# Shaping a minibinder against a YceI-like protein

The target was a lipid/polyisoprenoid-binding YceI-like domain-containing protein from Flavobacteriaceae, possibly just one domain of it.

Target sequence: MKIRLFLVVLICSVYVGNSQGSYKLSNKSILKINGSSTLHDWVVTANSKEGSMIILDGGKPNNLKIQVEVAQIKSEPGAAMDKKMHVALKEEECPNIYFESKVVKKMDGMENTYLVTGILNIAGVGLEIDIKSILKQFGGGYILKGFKEIKLRDFNIEPPTAMFGQIVVGELVTIDFNLIFE

Starting 71-residue minibinder: NPQEEYNRYMIRVFEELKRIIERLIEAAEKNGGKSPFAKGMSPEERKKLLELLKETRDDAKDHIRFFKLQL

Predicted structure:
Amino acid sequence: MKIRLFLVVLICSVYVGNSQGSYKLSNKSILKINGSSTLHDWVVTANSKEGSMIILDGGKPNNLKIQVEVAQIKSEPGAAMDKKMHVALKEEECPNIYFESKVVKKMDGMENTYLVTGILNIAGVGLEIDIKSILKQFGGGYILKGFKEIKLRDFNIEPPTAMFGQIVVGELVTIDFNLIFE
Amino acid sequence: NPQEEYNRYMIRVFEELKRIIERLIEAAEKNGGKSPFAKGMSPEERKKLLELLKETRDDAKDHIRFFKLQL
């Protein structure tokens, strides 16, 4: 009798899901930064990403944390552009860019859409930003998608230049993300 | 098409700029300040010029690659 009761309790424990789950950022996630210059548009990819997210009862995201290594933000064209970007981001003093959510609110009338408010830290400057994000359940985890436009000078970042200052990077950049949490 | 012609033109522009910059670097390094280009420069001034030239050469290389990726 005790063995049968133990097996039933064990099976019930397996079937009772968490009302709240903690999820880790997958390396399959995509985080890109799109920008402009006086000559052409450019894109860079954050190749090293870490993070976590909690999903509350009712499916709301909470405690979103994302960190990227500045040294692993890379362009397709080559090393000179990457080096200038890393210097502009003050990599030596501030090797990581990070975001931590403070408040998450479901957006009324929009399916699976949340306004994520948090602190974005770049180059030693932390600023509060709002990010409209769409949450999708996928497999045993979640996908968080969205974009955010920022101004480099709001973070005390001087837009880089090339070719004796003849090519000037635009101040506005757009962070595009497709974050997979498993 | 016009976009491909533009991209090929820009490749040629940056290739020529890179070649010119490479010759200036050679003149500044090999002549030890004897060339008219580097004449009258202190060692520190020559070092800064070489750093700028090498940076600009590398910028040109990146742009050659960028426009090739557009083809």
């Amino acid at each position: 009798m005790k063995i049968r009761l133990f097996l039933v309790v064990l099976i019930c424990s397996v079937y009772v899901g968490n009302s709240q789950g903690s999820y880790k950022l997958s390396n399959k996630s995509i985080l890109k930064i799109n920008g402009s210059s006086t000559l052409h548009d450019w894109v860079v990819t954050a190749n090293s990403k870490e993070g976590s997210m909690i999903i509350l009862d009712g499916g709301k995201p909470n405690n979103l944390k994302i960190q990227v290594e500045v040294a692993q933000i890379k362009s397709e064209p080559g090393a000179a552009m990457d080096k200038k970007m890393h210097v502009a981001l003050k990599e030596e003093e501030c090797p990581n860019i990070y975001f931590e959510s403070k408040v998450v609110k479901k957006m009324d009338g929009m399916e699976n859409t949340y306004l994520v408010t948090g602190i974005l830290n770049i180059a030693g400057v932390g600023l509060e930003i709002d990010i409209k994000s769409i949450l999708k359940q996928f497999g045993g985890g979640y996908i968080l998608k969205g974009f955010k436009e920022i101004k480099l000078r709001d973070f005390n970042i001087e837009p880089p230049t090339a070719m004796f200052g003849q090519i000037v990077v635009g101040e506005l950049v757009t962070i595009d993300f497709n974050l997979i949490f498993e | 098409n016009p976009q491909e012609e533009y991209n090929r033109y820009m490749i040629r522009v940056f290739e020529e700029l890179k070649r010119i910059i490479e010759r200036l670097i050679e003149a500044a390094e090999k002549n030890g300040g004897k060339s008219p280009f580097a004449k009258g420069m202190s060692p520190e001034e020559r070092k800064k010029l070489l750093e700028l030239l090498k940076e600009t050469r590398d910028d040109a290389k990146d742009h050659i690659r960028f426009f090739k990726l557009q083809l």

The site comprised three stretches of the target: Leu39 to Asp41, a loop running from Glu76 into a helix spanning Ala79 to Lys84, and a largely hydrophobic loop from Thr161 to Ile167. Below, target residues are labelled as such, and all others are the binder's.

Each step was compared with the best design so far, called the reference. All structures and binding effects were computed, not measured, and may be mistaken.

## The polar contacts of helix 2

Step 1, L52K with R65A, gave a binder predicted to be equivalent to the reference. Lys52 lay against target Phe164 as leucine had. Ala65 still touched target Pro77 but lacked arginine's hydrogen bond to its backbone, while Asp62 gained one to the backbone of target Ala79, perhaps compensating. Neither swap was kept.

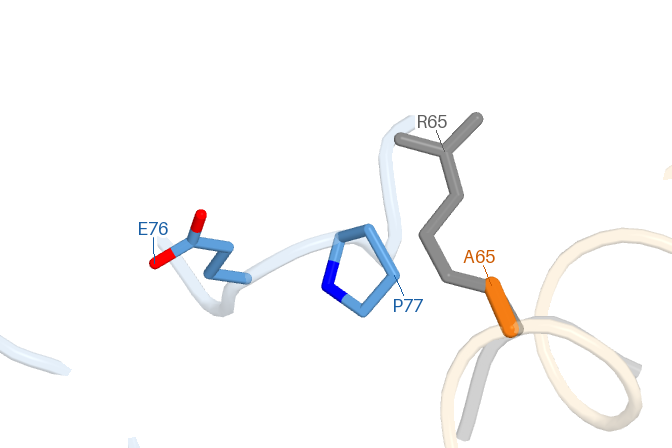
R65A beside target Glu76 and Pro77, with the old side chain gray, the new one orange and target residues blue. Here and below, any dashes link polar atoms that lie close in one sampled model; the text counts only contacts that most of the models share.

In step 2, the binder with D58E and H63R was predicted to underperform the reference badly. Asp58 had grazed target Ala80, and His63 had rested on target Ile167. The variant could not be placed reliably. A charge in hydrophobic surroundings was a plausible cause, but the swaps were not separated.

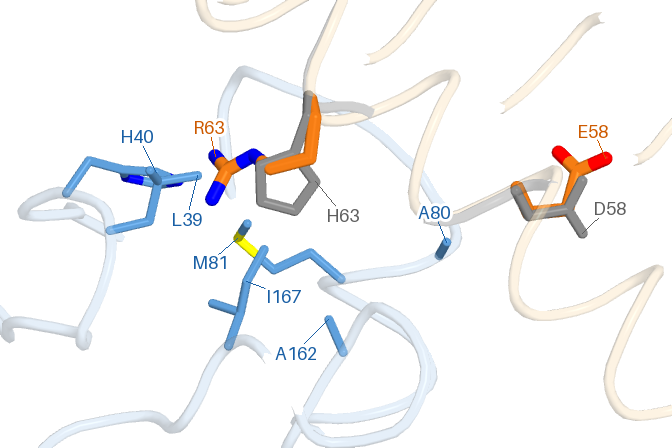
H63R and D58E laid onto the earlier pose, near target Leu39, Ala80 and Ile167.

With E55Q and L69M in step 3, predicted binding dropped. Glu55 had formed a salt bridge with target Lys84, and Leu69 had leaned on target Glu76. No dependable pose emerged. Neutral glutamine cannot form that bridge, though either swap could have been responsible.

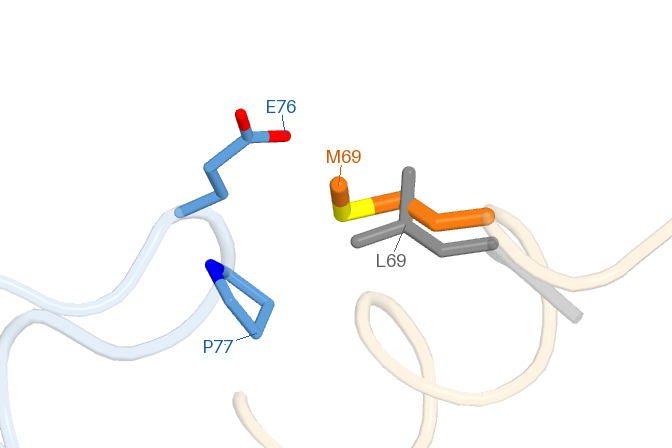
L69M near target Glu76 and Pro77.

Step 4, D58Y with D62V, behaved as a severely compromised binder in the model, with no trustworthy pose. Asp58 had been peripheral, but Asp62 had hydrogen-bonded to the backbone of target Ala80 and Met81. Carboxylates suit the exposed amides at the start of a helix, so valine probably removed an anchor, although the bulky Tyr58 may also have interfered.

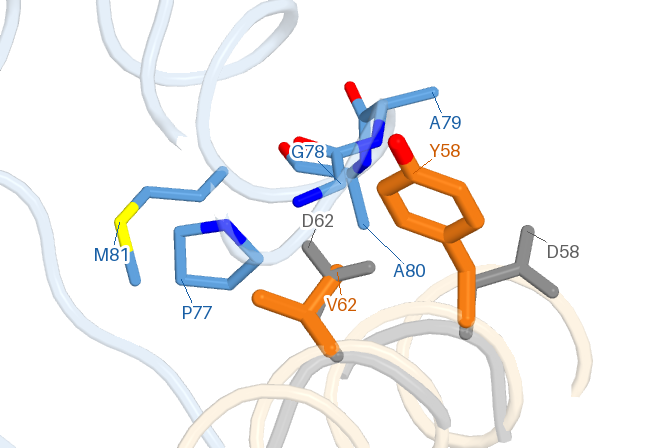
D62V and D58Y laid onto the earlier pose, beside target Pro77 through Met81.

## The hydrophobic face and its rim

The binder with M10Q, step 5, was expected to underperform the reference. Met10, on helix 1, had only brushed target Leu39, and the variant's placement was uncertain. So faint a contact did not explain the loss.

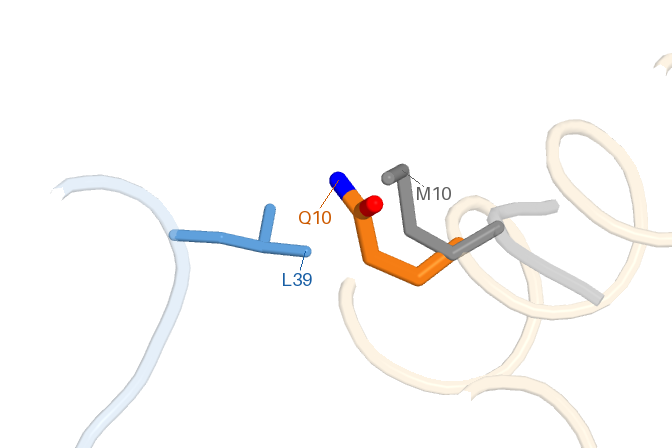
M10Q beside target Leu39.

Given H63F and F66M in step 6, computed binding stayed level, and the reference stood. Where histidine had reached only target Ile167, Phe63 also met target Leu39, His40, Met81, Ala162 and Met163. Met66 retained phenylalanine's contacts with target His40 and Pro77. A gain at one position may have masked a loss at the other.

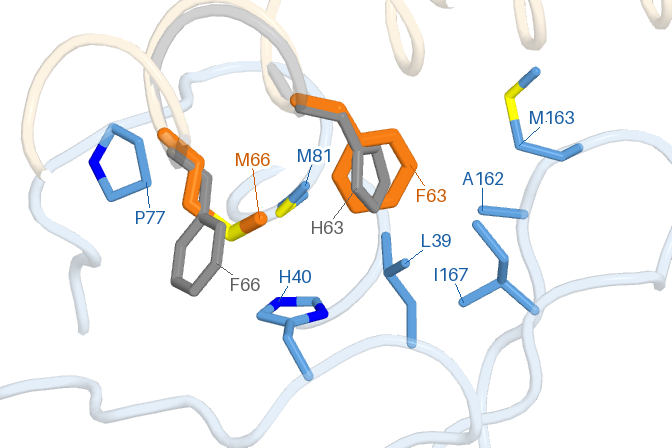
H63F and F66M among target Leu39, His40, Pro77, Met163 and Ile167.

Step 7, F14M with T56M, was modelled as a compromised binder. Phe14 had reached from helix 1 to target Leu39, Met163 and Ile167, and Thr56 from helix 2 to target Met163 and Phe164. Losing the ring may have loosened this patch, but with two swaps and no reliable pose, the cause remained open.

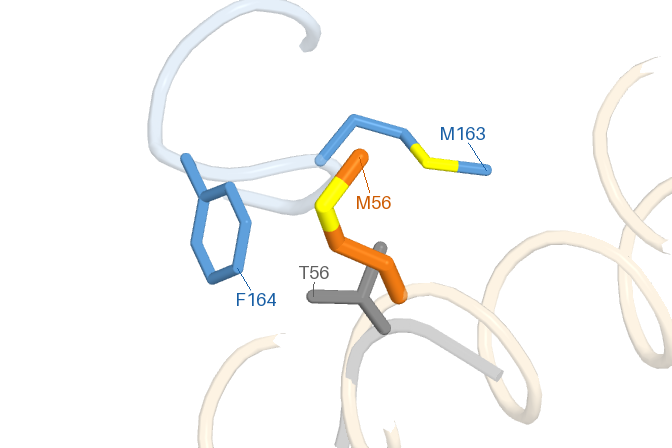
T56M beside target Met163 and Phe164.

In step 8, the binder with H63F and F66W was predicted to outbind the reference, and replaced it. Phe63 added target Leu39, Ala162 and Met163 to histidine's single partner, and Trp66 kept target His40 and Pro77, although Asp59 lost its hold on target Met163. Only position 66 differed from step 6, suggesting that a broad aromatic face suited those two target rings better than flexible methionine.

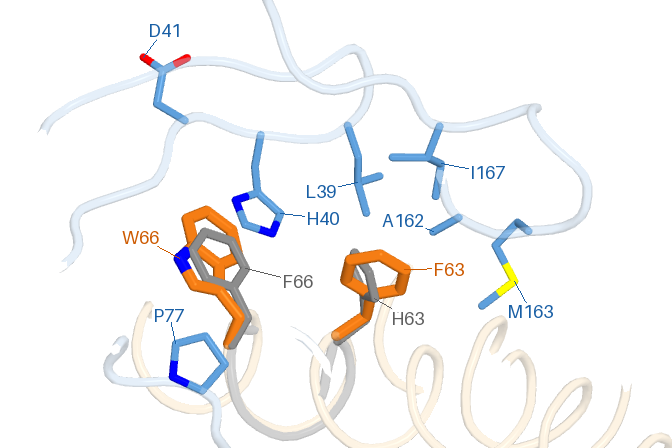
H63F and F66W among target Leu39, His40, Pro77, Met163 and Ile167.

With E16A and R65A in step 9, predicted binding rose, and both swaps were carried forward. Position 16, on helix 1, had no lasting target contact before or after. As in step 1, the hydrogen bond to target Pro77 disappeared and Asp62 gained one to target Ala79. Alanine's preference for helices may have helped, but neither swap could take sole credit.

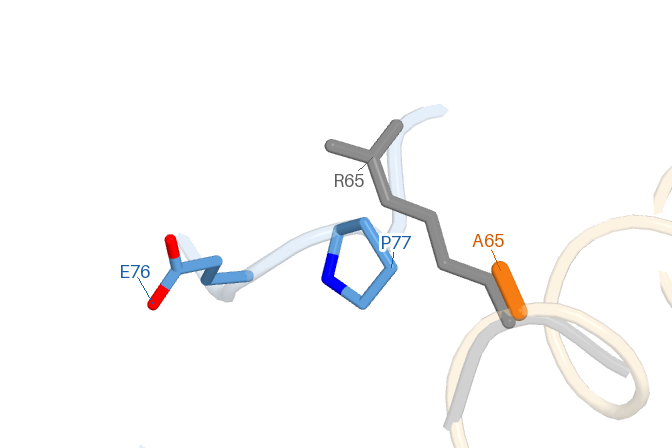
R65A near target Glu76 and Pro77.

Step 10, L17I with L69F, behaved in the model as the reference's equal and was not kept. Ile17 preserved leucine's contact with target Met163, as might be expected of a conservative swap. Phe69 held target Pro77 but let go of target Glu76. Extra contacts from Asp59 and Asp62 brought no net benefit.

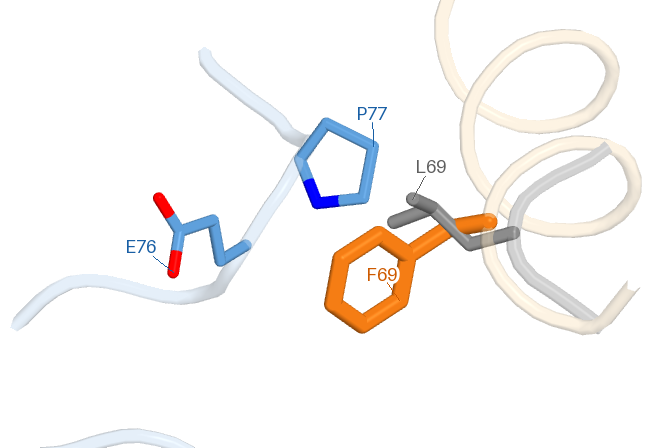
L69F beside target Glu76 and Pro77.

The binder with E55H and W66N, step 11, fell far short of the reference in the prediction. His55 lost the salt bridge to target Lys84. Asn66 hydrogen-bonded to target His40 and touched target Pro77, but Asp59, Asp62 and Leu69 all shed contacts. The new bond apparently could not offset removing a charge and a large ring together.

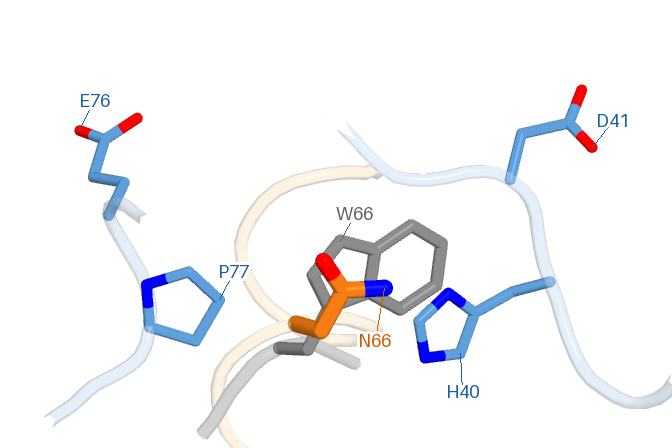
W66N near target His40, Asp41, Glu76 and Pro77.

## Along helix 2, opposite the target loops

Given K54Y in step 12, modelled binding stayed level, so lysine remained. Neither side chain engaged the target steadily, which probably explained the tolerance despite some shifting contacts elsewhere.

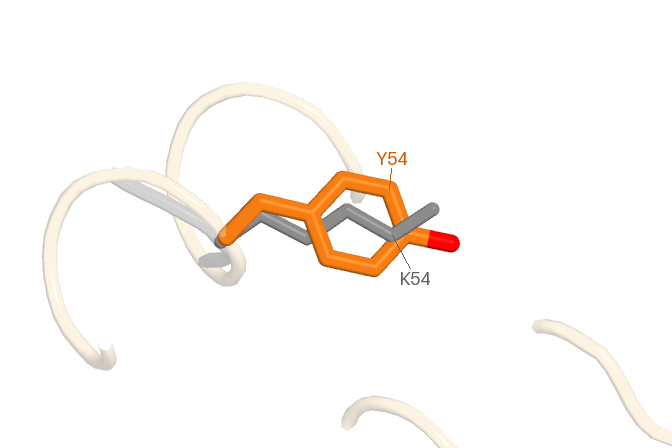
K54Y, with no target residue close enough to draw.

Step 13, T56F, yielded a binder computed to be equivalent to the reference and was set aside. Phenylalanine lay against target Met163 and Phe164 just as threonine had, while Leu17 and Leu52 lost their contacts with that pair. The ring seemed to replace its neighbours' packing without adding to it.

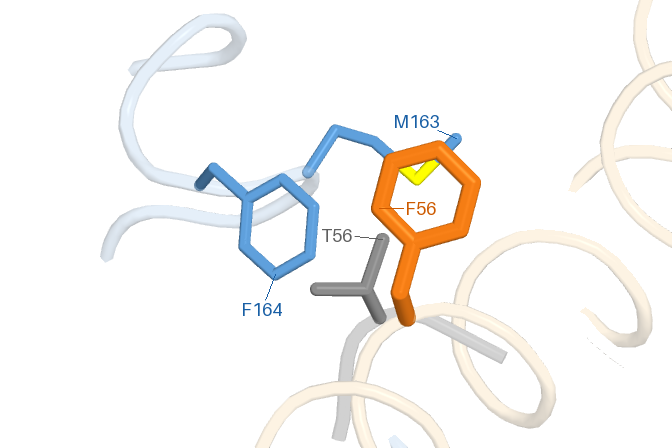
T56F beside target Met163 and Phe164.

In step 14, the binder with F67M was predicted to trail the reference by a wide margin. Phe67 had covered target Leu39, whereas Met67 found no stable partner. Phe14 also lost target Leu39, and Phe63 lost target Ala162, suggesting that the ring had supported a whole aromatic cluster.

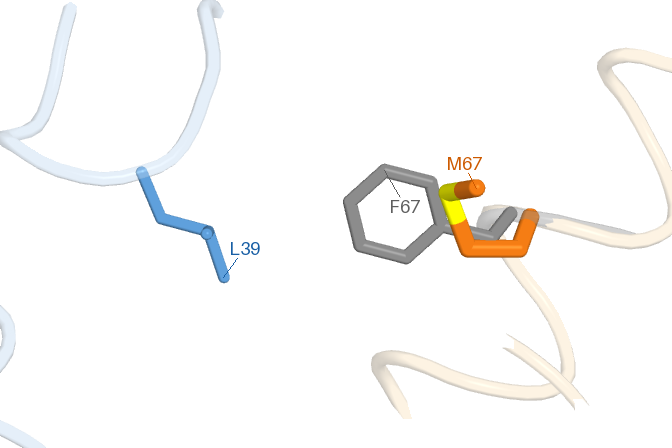
F67M beside target Leu39.

With D59Y in step 15, predicted binding dropped sharply. Tyrosine touched target Ala80, Met81, Lys84 and Ala162, but gave up aspartate's salt bridge to target Lys84, and Glu55 stopped packing against that lysine. Charge pairing appeared to matter more here than added surface.

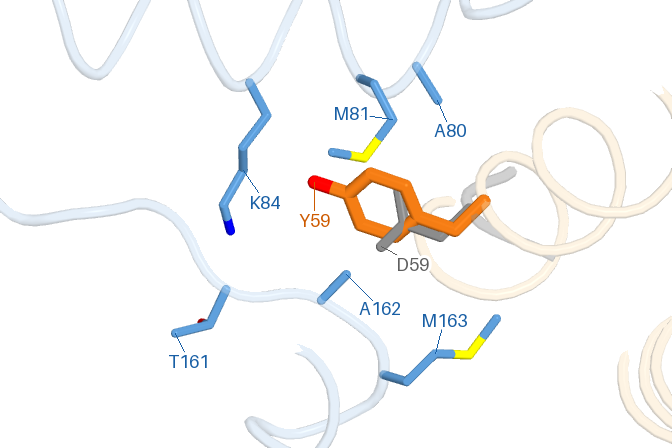
D59Y among target Ala80, Met81, Lys84 and Ala162.

Step 16, T56G, behaved as a greatly improved binder in the model and became the reference. Glycine only skimmed target Met163 and Phe164, threonine's former partners, while Asp59 gained packing with target Met81 and Met163 and a hydrogen bond to the latter's backbone. Removing the side chain may have let the target loop settle closer. That was a partial explanation at most, since phenylalanine had been tolerated here and the same bond had appeared in unimproved variants.

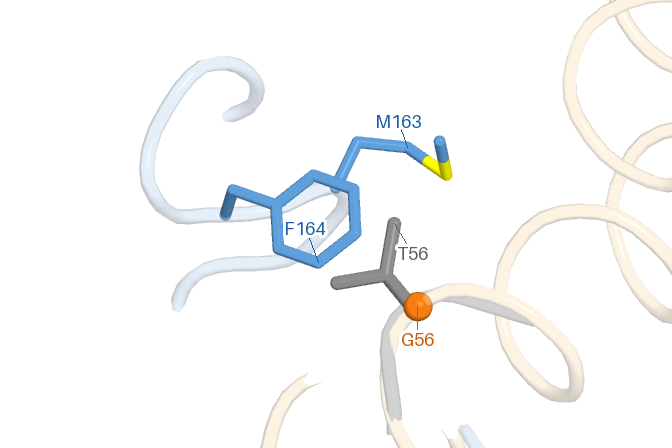
T56G beside target Met163 and Phe164.

The binder with F63H and F67Y, step 17, was expected to underperform the reference. His63 retreated from phenylalanine's broad patch to target Ile167 alone, and Tyr67 traded firm contact with target Leu39 for a light touch on it and target His40. Both swaps added polarity to a hydrophobic cluster, and either may have caused the loss.

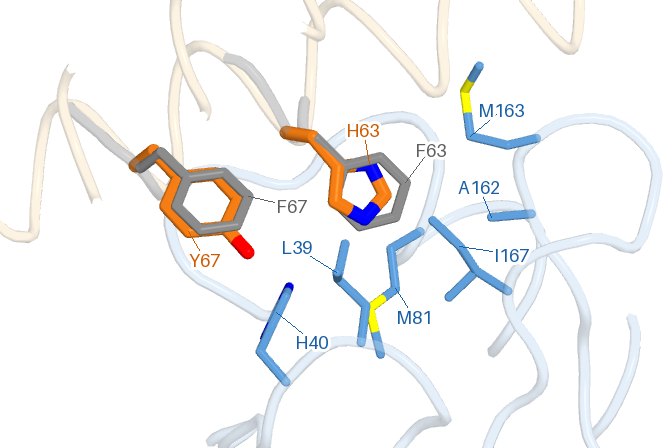
F63H and F67Y among target Leu39, His40, Met81, Met163 and Ile167.

## The whole interface

The best design came from step 16 and carried E16A, T56G, H63F, R65A and F66W. It was predicted to bind far better than the start, with a confidently modelled interface.

Final sequence: NPQEEYNRYMIRVFEALKRIIERLIEAAEKNGGKSPFAKGMSPEERKKLLELLKEGRDDAKDFIAWFKLQL

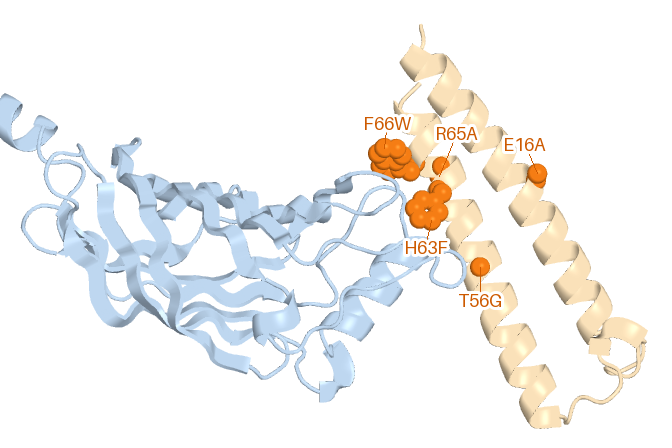
The final complex, with the target pale blue, the binder pale orange and side chains that differ from the start as orange spheres.

The predictions favored an aromatic cluster of Phe14, Phe63 and Phe67 around target Leu39, with the first two also covering target Met163 and Ile167. Beside it, tryptophan at 66 suited target His40 and Pro77. Glycine did best among the residues tried at 56, facing target Met163 and Phe164. The alanines at 16 and 65 were favored as a pair.

The favored polar contacts were acidic: Glu55 and Asp59 paired with target Lys84, and Asp62 bonded to the backbone of target Ala79 through Met81. Only Asp59 was tested alone, so the case for the other two was less direct.

The changes to avoid, by these predictions, were removing those acids, replacing Phe67 with methionine, and putting polar or charged side chains into the aromatic cluster. Extra contacts alone were a poor guide, since a tyrosine that touched more of the target lost heavily and a glycine that touched less gave the largest predicted gain.